# Designing a minibinder against a winged helix-turn-helix protein

This site posed a problem of mixed chemistry. Leucines and valines on the target's strands offered a greasy surface, but charged side chains and polar backbone groups lay close by. A binder had to cover the first without stripping water from the others and leaving them unpaired.

The target was a winged helix-turn-helix domain-containing protein from Betaproteobacteria, possibly a single domain of it: MEKEKAPQTRREALEQIRREHSGNSISTQCARLEAALDRLGSITTFEASRLLDIYHPPARALNLRKRGFQILTVRATVETEAGKRHRVGKYVLLARPQAVAT

The starting design was an 86-residue minibinder: QDYYESLSENSRRRRRAIPDMLVERAERVSEARGDKKEAIELYKVAYYFLKEEGREEDAERVVRKMRRIALSSPEIRFEDILKEIQ

Predicted starting complex, target first:
């Protein structure tokens, strides 16, 4: 199997995460959100719903927050292929759950 | 001196840490993925928090980090970044 791709886009990374964690359960949606935050650092609510099949992104972010993830919600501007700009919600991973001290 | 003041102090401490966490994230996204545009977006958010907290020297440090990325990334114009944060 050959790899011919240039650096992976955000869309391609998100689609890969969806395939790696297929299904519609809450735990699976949380796994996809967690993977996206780890891999990309952040994700818009639009990306979460459209590319990760997360039906209620704020609820999944709350699930992760309850598990100790520090996630900041901000407003961000995104540009579509048509050049239009939209302001959307964005989740930024600040910190994972605190590890036990060694 | 009471419970309410303690909660307010904890809230302020957490907010003061946010820009440092954002800077760390921006650097990881840049290093691990080469995603310079996302790194700039995270630095801009960190800059906002630093300015709101009056941490001017730290805010200038973030601007210099963004400048270094722009100099190495022809698709990112530092002049555009300056317009957005001023």
């Amino acid at each position: 199997m050959e790899k011919e791709k240039a650096p992976q886009t955000r869309r391609e990374a998100l689609e890969q995460i969806r395939r790696e964690h297929s299904g519609n359960s809450i735990s699976t949606q949380c796994a996809r959100l967690e993977a996206a935050l780890d891999r990309l650092g952040s994700i818009t609510t639009f990306e979460a719903s459209r590319l990760l099949d997360i039906y209620h992104p704020p609820a999944r972010a709350l699930n992760l927050r309850k598990r100790g993830f520090q996630i900041l919600t901000v407003r961000a501007t995104v540009e579509t292929e048509a050049g239009k700009r939209h302001r959307v919600g964005k989740y930024v991973l600040l910190a994972r759950p605190q590890a036990v001290a060694t | 001196q009471d419970y309410y003041e303690s909660l307010s102090e904890n809230s302020r401490r957490r907010r003061r840490a946010i820009p440092d966490m954002l800077v760390e994230r921006a650097e990881r996204v840049s290093e691990a993925r080469g995603d310079k545009k996302e790194a700039i977006e995270l630095y801009k958010v960190a800059y906002y928090f630093l300015k709101e907290e009056g941490r001017e020297e730290d805010a200038e440090r973030v601007v210099r980090k963004m400048r270094r990325i722009a100099l190495s990334s022809p698709e990112i114009r530092f002049e555009d970044i300056l317009k957005e944060i001023q």

Every structure here was predicted, and every binding outcome was inferred from those predictions rather than measured. Each mutant was built on, and compared with, the best design so far, called the working design.

## 1. M21L, L22N and E38Q

On the binder's first helix, Met21 touched target Leu94, and Leu22 touched target Leu72 and Leu94. Glu38, on its second helix, formed a hydrogen bond with target Ser42 and a salt bridge with target Lys90. The mutant was expected to be a weaker binder. It could not be placed reliably; lost charge or poorer packing may have contributed.

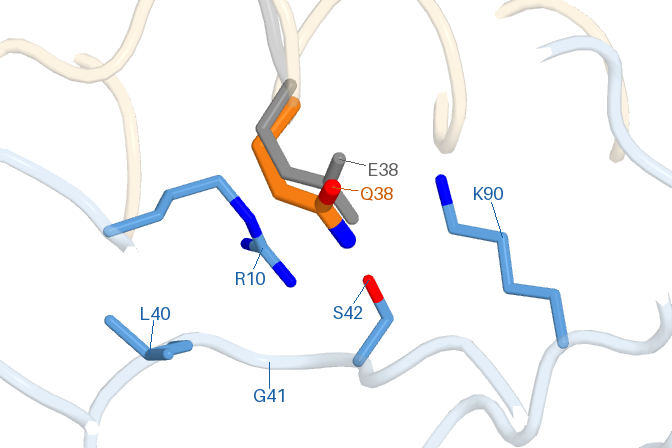
E38Q is overlaid on the earlier pose, with the old side chain gray, the new one orange, and target residues including Ser42 and Lys90 blue. Throughout, dashed lines are the polar contacts of just the one model drawn; the discussion ignores those that don't recur across predictions.

## 2. E38D

This mutation shortened the binder's partner for target Ser42 and Lys90 while keeping its charge. A weaker binder was expected, and its position was uncertain. Aspartate perhaps fell short of those partners in this arrangement.

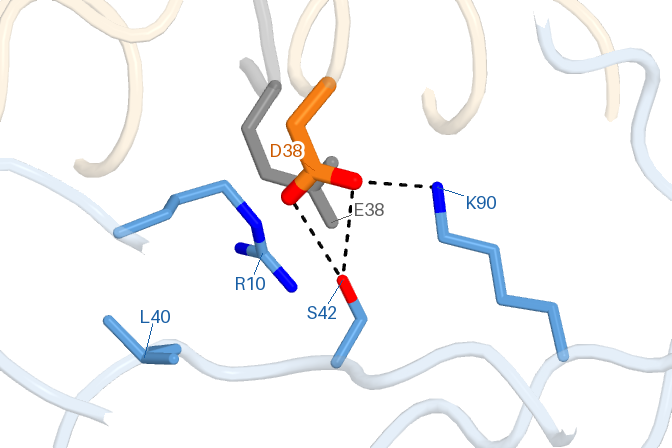
E38D is shown with target Arg10, Leu40, Ser42 and Lys90.

## 3. E5F and D20N

Neither Glu5, in a binder loop, nor Asp20, on the first helix, contacted the target consistently. The mutant was expected to be a stronger binder and became the working design. The pose shifted, and Phe5 grazed target Leu72 and Thr73, while Asn20 found no lasting partner. The ring may have extended the hydrophobic patch, though neither mutation was tested alone.

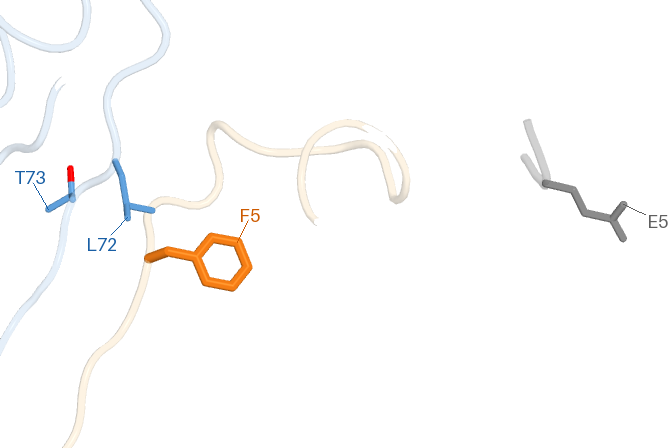
E5F appears beside target Leu72 and Thr73, with the old binder overlaid on the new pose.

## 4. E38D

With Phe5 and Asn20 in place, binder Glu38, still paired with target Ser42 and Lys90, became aspartate. The result was expected to be a weaker binder. No dependable pose emerged, again suggesting that these contacts needed glutamate's reach.

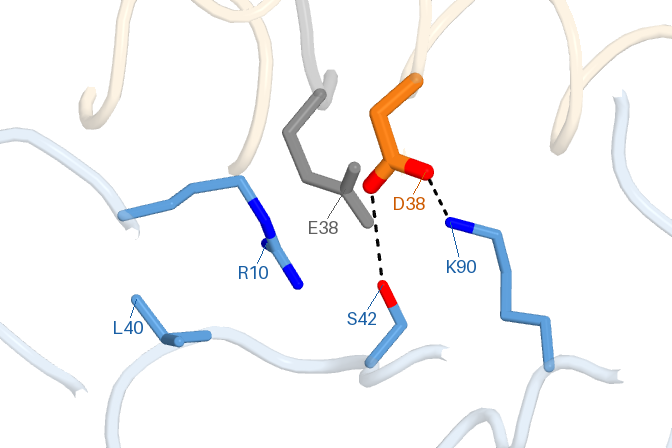
Target Ser42 and Lys90 are among the residues drawn around E38D.

## 5. E38D and Y48F

Binder Glu38, which engaged target Ser42 and Lys90, was shortened, and Tyr48, a second-helix residue without regular target contact, lost its hydroxyl. The pair was expected to give a weaker binder. Its placement was unclear, and removing the hydroxyl evidently did not offset the shorter acid.

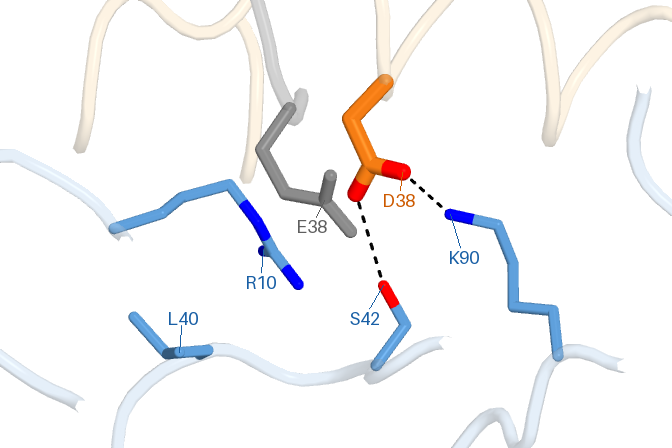
E38D is drawn near target Arg10, Leu40, Ser42 and Lys90.

## 6. D2Y, E38D and F49Y

Binder loop residue Asp2 had no stable target partner, Glu38 met target Ser42 and Lys90, and second-helix Phe49 rested against target Leu72. This mutant was expected to be a weaker binder. It lacked a trustworthy pose, and since E38D alone had also fared poorly, the tyrosines' effects remained unknown.

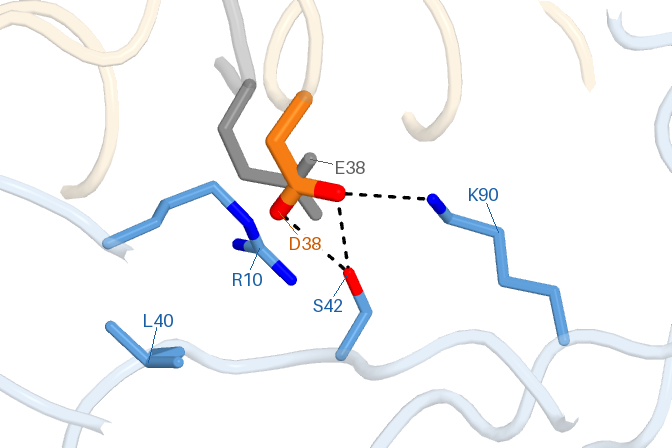
A close-up shows E38D with target residues including Ser42 and Lys90.

## 7. F49V

The binder's ring against target Leu72 gave way to a small, branched side chain. The expectation was a weaker binder. The new contacts were unresolved, but valine probably covered less of the leucine, and it also suits helices poorly.

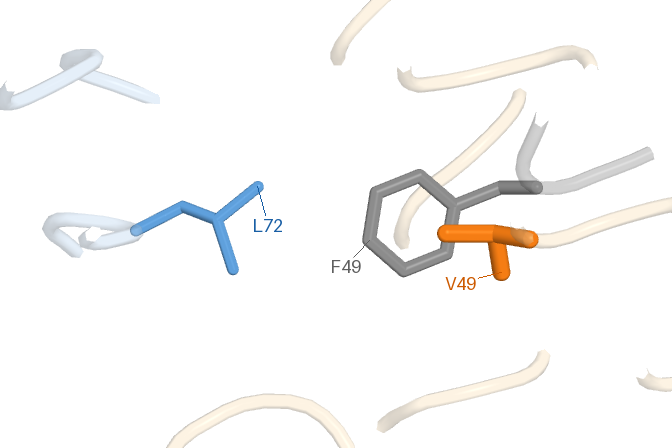
F49V is shown beside target Leu72.

## 8. R33M

From a binder loop, Arg33 hydrogen-bonded to the backbone of target Gln8 and leaned on target Leu40. With methionine there, the design was expected to be a weaker binder. No reliable pose was found. Methionine kept a long nonpolar chain but could not donate the hydrogen bond, a plausible cause.

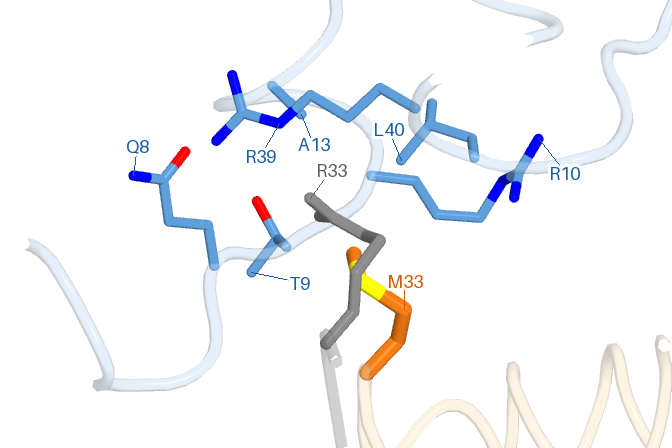
R33M appears with target residues including Gln8 and Leu40.

## 9. L22F and R33H

Binder Leu22 had lain against target Leu72 and Leu94, and Arg33 had linked target Gln8 and Leu40. Rings at both positions were expected to make a much weaker binder. The complex was poorly defined. Phenylalanine may have crowded the leucines, or histidine may have lacked arginine's reach.

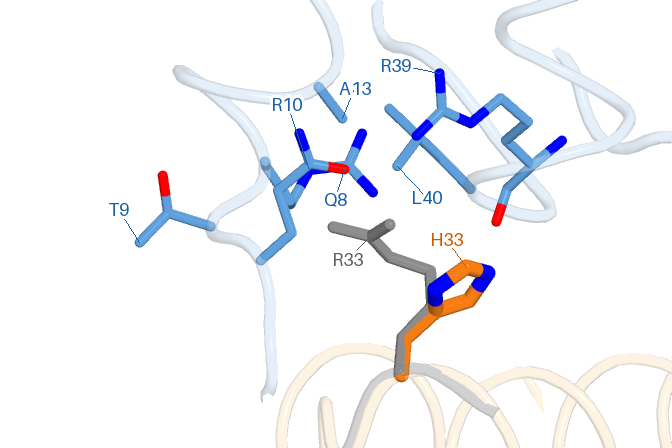
R33H is overlaid on the earlier pose near target Gln8, Arg39 and Leu40.

## 10. R14L and R25K

On the binder's first helix, Arg14 brushed target Gln70, and Arg25 hydrogen-bonded to the backbone of target Leu93. Predicted binding was essentially unchanged, and neither mutation was kept. Leu14 still brushed Gln70 and Lys25 preserved the backbone bond, which probably explained the tie.

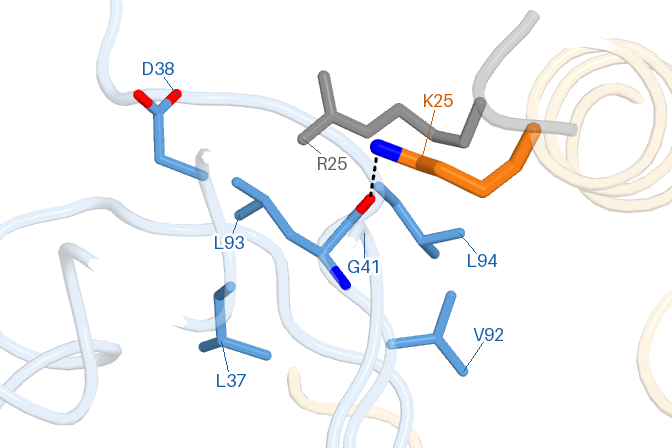
R25K is drawn with target residues including Val92, Leu93 and Leu94.

## 11. R33Y

Tyrosine replaced the binder arginine that contacted target Leu40 and the Gln8 backbone. A weaker binder was expected. Its pose was uncertain; although tyrosine can donate a hydrogen bond, its rigid ring may not have reproduced arginine's geometry.

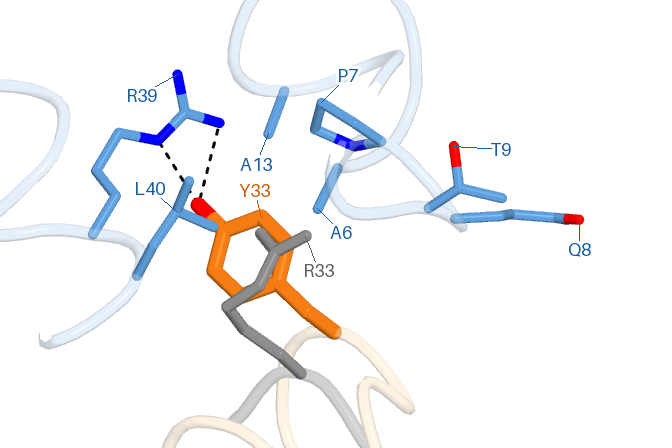
R33Y is shown near target Pro7, Gln8 and Leu40.

## 12. E38R

This mutation reversed the binder's charge opposite target Ser42 and Lys90. The mutant was expected to be a far weaker binder. It had no credible placement, possibly because target Lys90 and nearby Arg10 repelled the new positive charge.

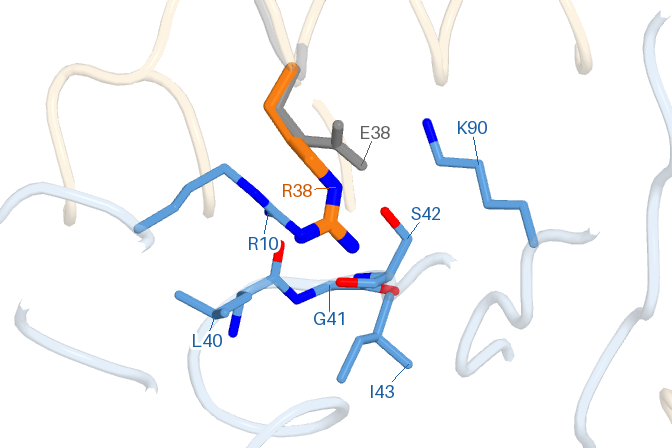
E38R is overlaid on the earlier pose beside target Arg10, Ser42 and Lys90.

## 13. R25K

Binder Arg25, the donor to the backbone of target Leu93, alone became lysine. The mutant was expected to be neither a stronger nor a weaker binder, so arginine stayed. The pose moved but the bond survived, suggesting that either basic side chain could supply it.

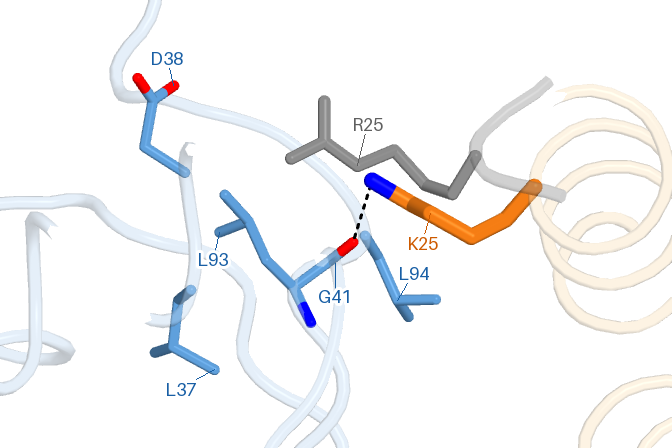
R25K appears with target Leu37, Asp38, Gly41, Leu93 and Leu94.

## 14. R25Q, E38D and Y48F

Binder Arg25 had bonded to the target's Leu93 backbone and Glu38 to its Ser42 and Lys90, while Tyr48 had no consistent contact. This combination was expected to be a much stronger binder, and all three mutations entered the working design.

The binder shifted. Gln25 lay against target Leu93 and Leu94 and hydrogen-bonded to the Leu94 backbone. Binder Asp38 formed a salt bridge with target Arg10 and touched target Leu40, while binder Glu41 took over target Lys90. Binder Arg28 gained a hydrogen bond to the backbone of the target's own Asp38, binder Val29 met target Leu40, and binder Leu42 left target Val92.

Phe48 still had no regular partner. Only R25Q separated this design from mutant 5, so glutamine made the difference in this background, perhaps by permitting a pose that suited the shorter acid. It was never tested alone.

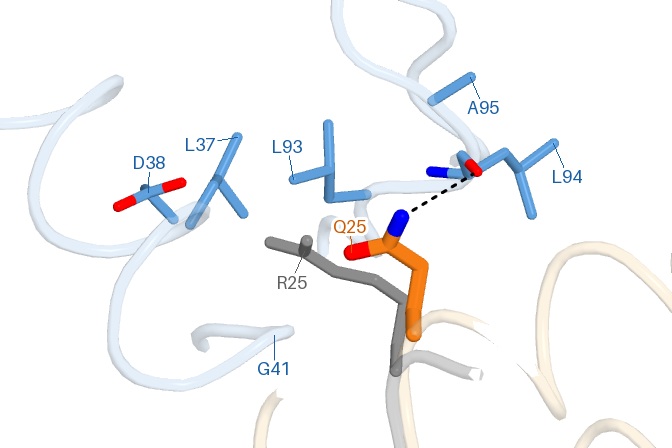
R25Q is shown with target residues including Leu93, Leu94 and Ala95.

## 15. M21Y and Q25L

Binder Met21 touched target Leu94, while Gln25 contacted target Leu93 and Leu94 and bonded to the latter's backbone. Replacing both was expected to yield a far weaker binder. No pose was dependable. Leucine's side chain could not make the hydrogen bond and tyrosine may have been too bulky, but their effects were not separated.

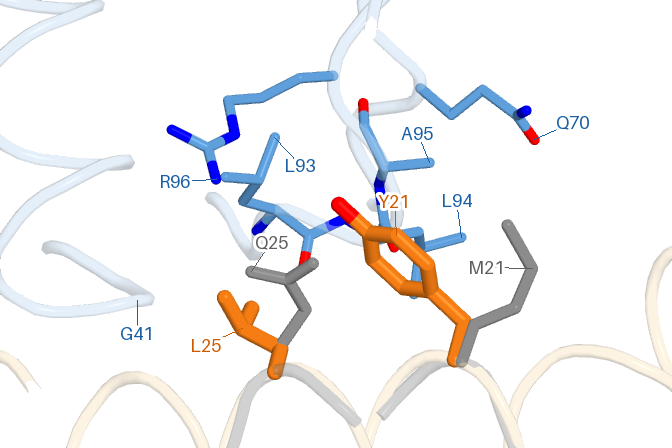
Q25L and M21Y are overlaid on the earlier pose near target Gln70, Leu93 and Leu94.

## 16. S30A

Ser30, on the binder's first helix, had no sustained target contact. The alanine mutant was expected to be a stronger binder and was carried forward. Ala30 had no steady partner either, but binder Arg33 gained another hydrogen bond to target Gln8. Alanine favors helices and may have steadied the adjoining loop indirectly.

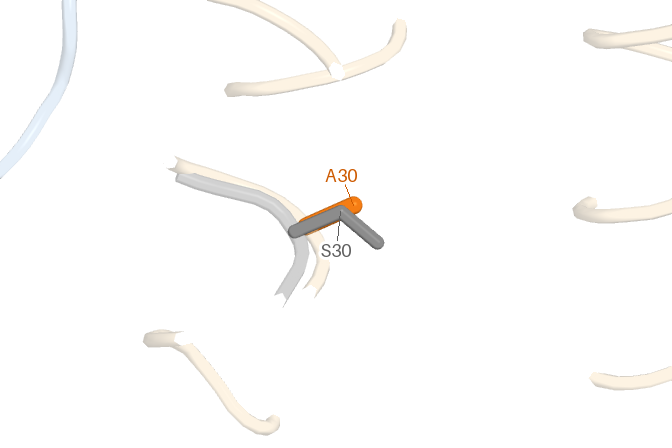
S30A is shown with no target residue close enough to draw.

## 17. V29F

Binder Val29, on the first helix, sat against target Leu40. With phenylalanine there, a much weaker binder was expected. The mutant could not be positioned with confidence, and the ring probably overfilled a space suited to valine.

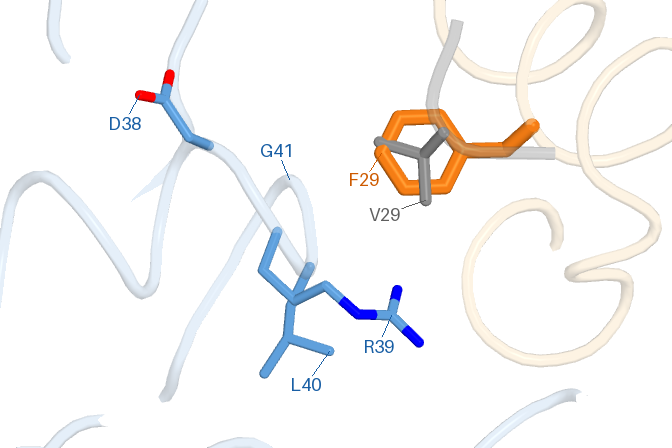
V29F is drawn with target Asp38, Arg39, Leu40 and Gly41.

## 18. M21F

Phenylalanine replaced the binder methionine resting on target Leu94. This mutant was expected to be a far weaker binder. Its contacts were unresolved. Methionine's flexibility may have mattered, consistent with the leucine and tyrosine mutants, although those carried other mutations.

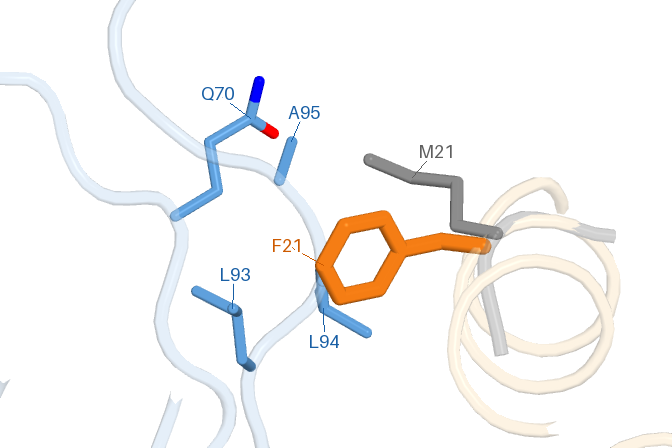
M21F is overlaid on the earlier pose beside target Gln70, Leu93, Leu94 and Ala95.

## What the predictions favored

The best design was mutant 16, which carried E5F, D20N, R25Q, S30A, E38D and Y48F. It was expected to be a much stronger binder than the starting design, and its interface was predicted with confidence.

Final sequence: QDYYFSLSENSRRRRRAIPNMLVEQAERVAEARGDKKDAIELYKVAYFFLKEEGREEDAERVVRKMRRIALSSPEIRFEDILKEIQ

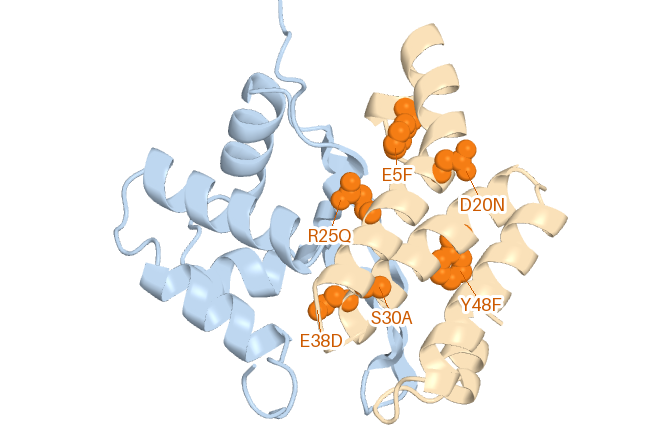
The final complex is shown with the target pale blue, the binder pale orange, and side chains that differ from the start as orange spheres.

The predictions favored a closely fitted hydrophobic face over the target's strands. Binder Phe5, Ile18 and Phe49 covered target Leu72, while Ile18, Met21 and Leu22 covered target Leu94. Nearby, the binder's compact Val29 met target Leu40, and its Leu42 rested on target Gly41.

Around that face, they favored hydrogen-bond donors to the target's backbone: binder Gln25 to Leu94, Arg28 to Asp38, and Arg33 to Gln8, with alanine preferred to serine at binder position 30. Charges were complementary, with binder Asp38, Glu41 and Arg28 pairing with target Arg10, Lys90 and Asp38, respectively.

They disfavored aromatic rings at binder positions 21 and 29, valine at 49, a positive charge at 38, and every tested mutant lacking Arg33. The preferred length of the acid at 38 depended on context: glutamate was favored alongside Arg25, and aspartate was part of a favored design only when Gln25 and a shifted pose came with it.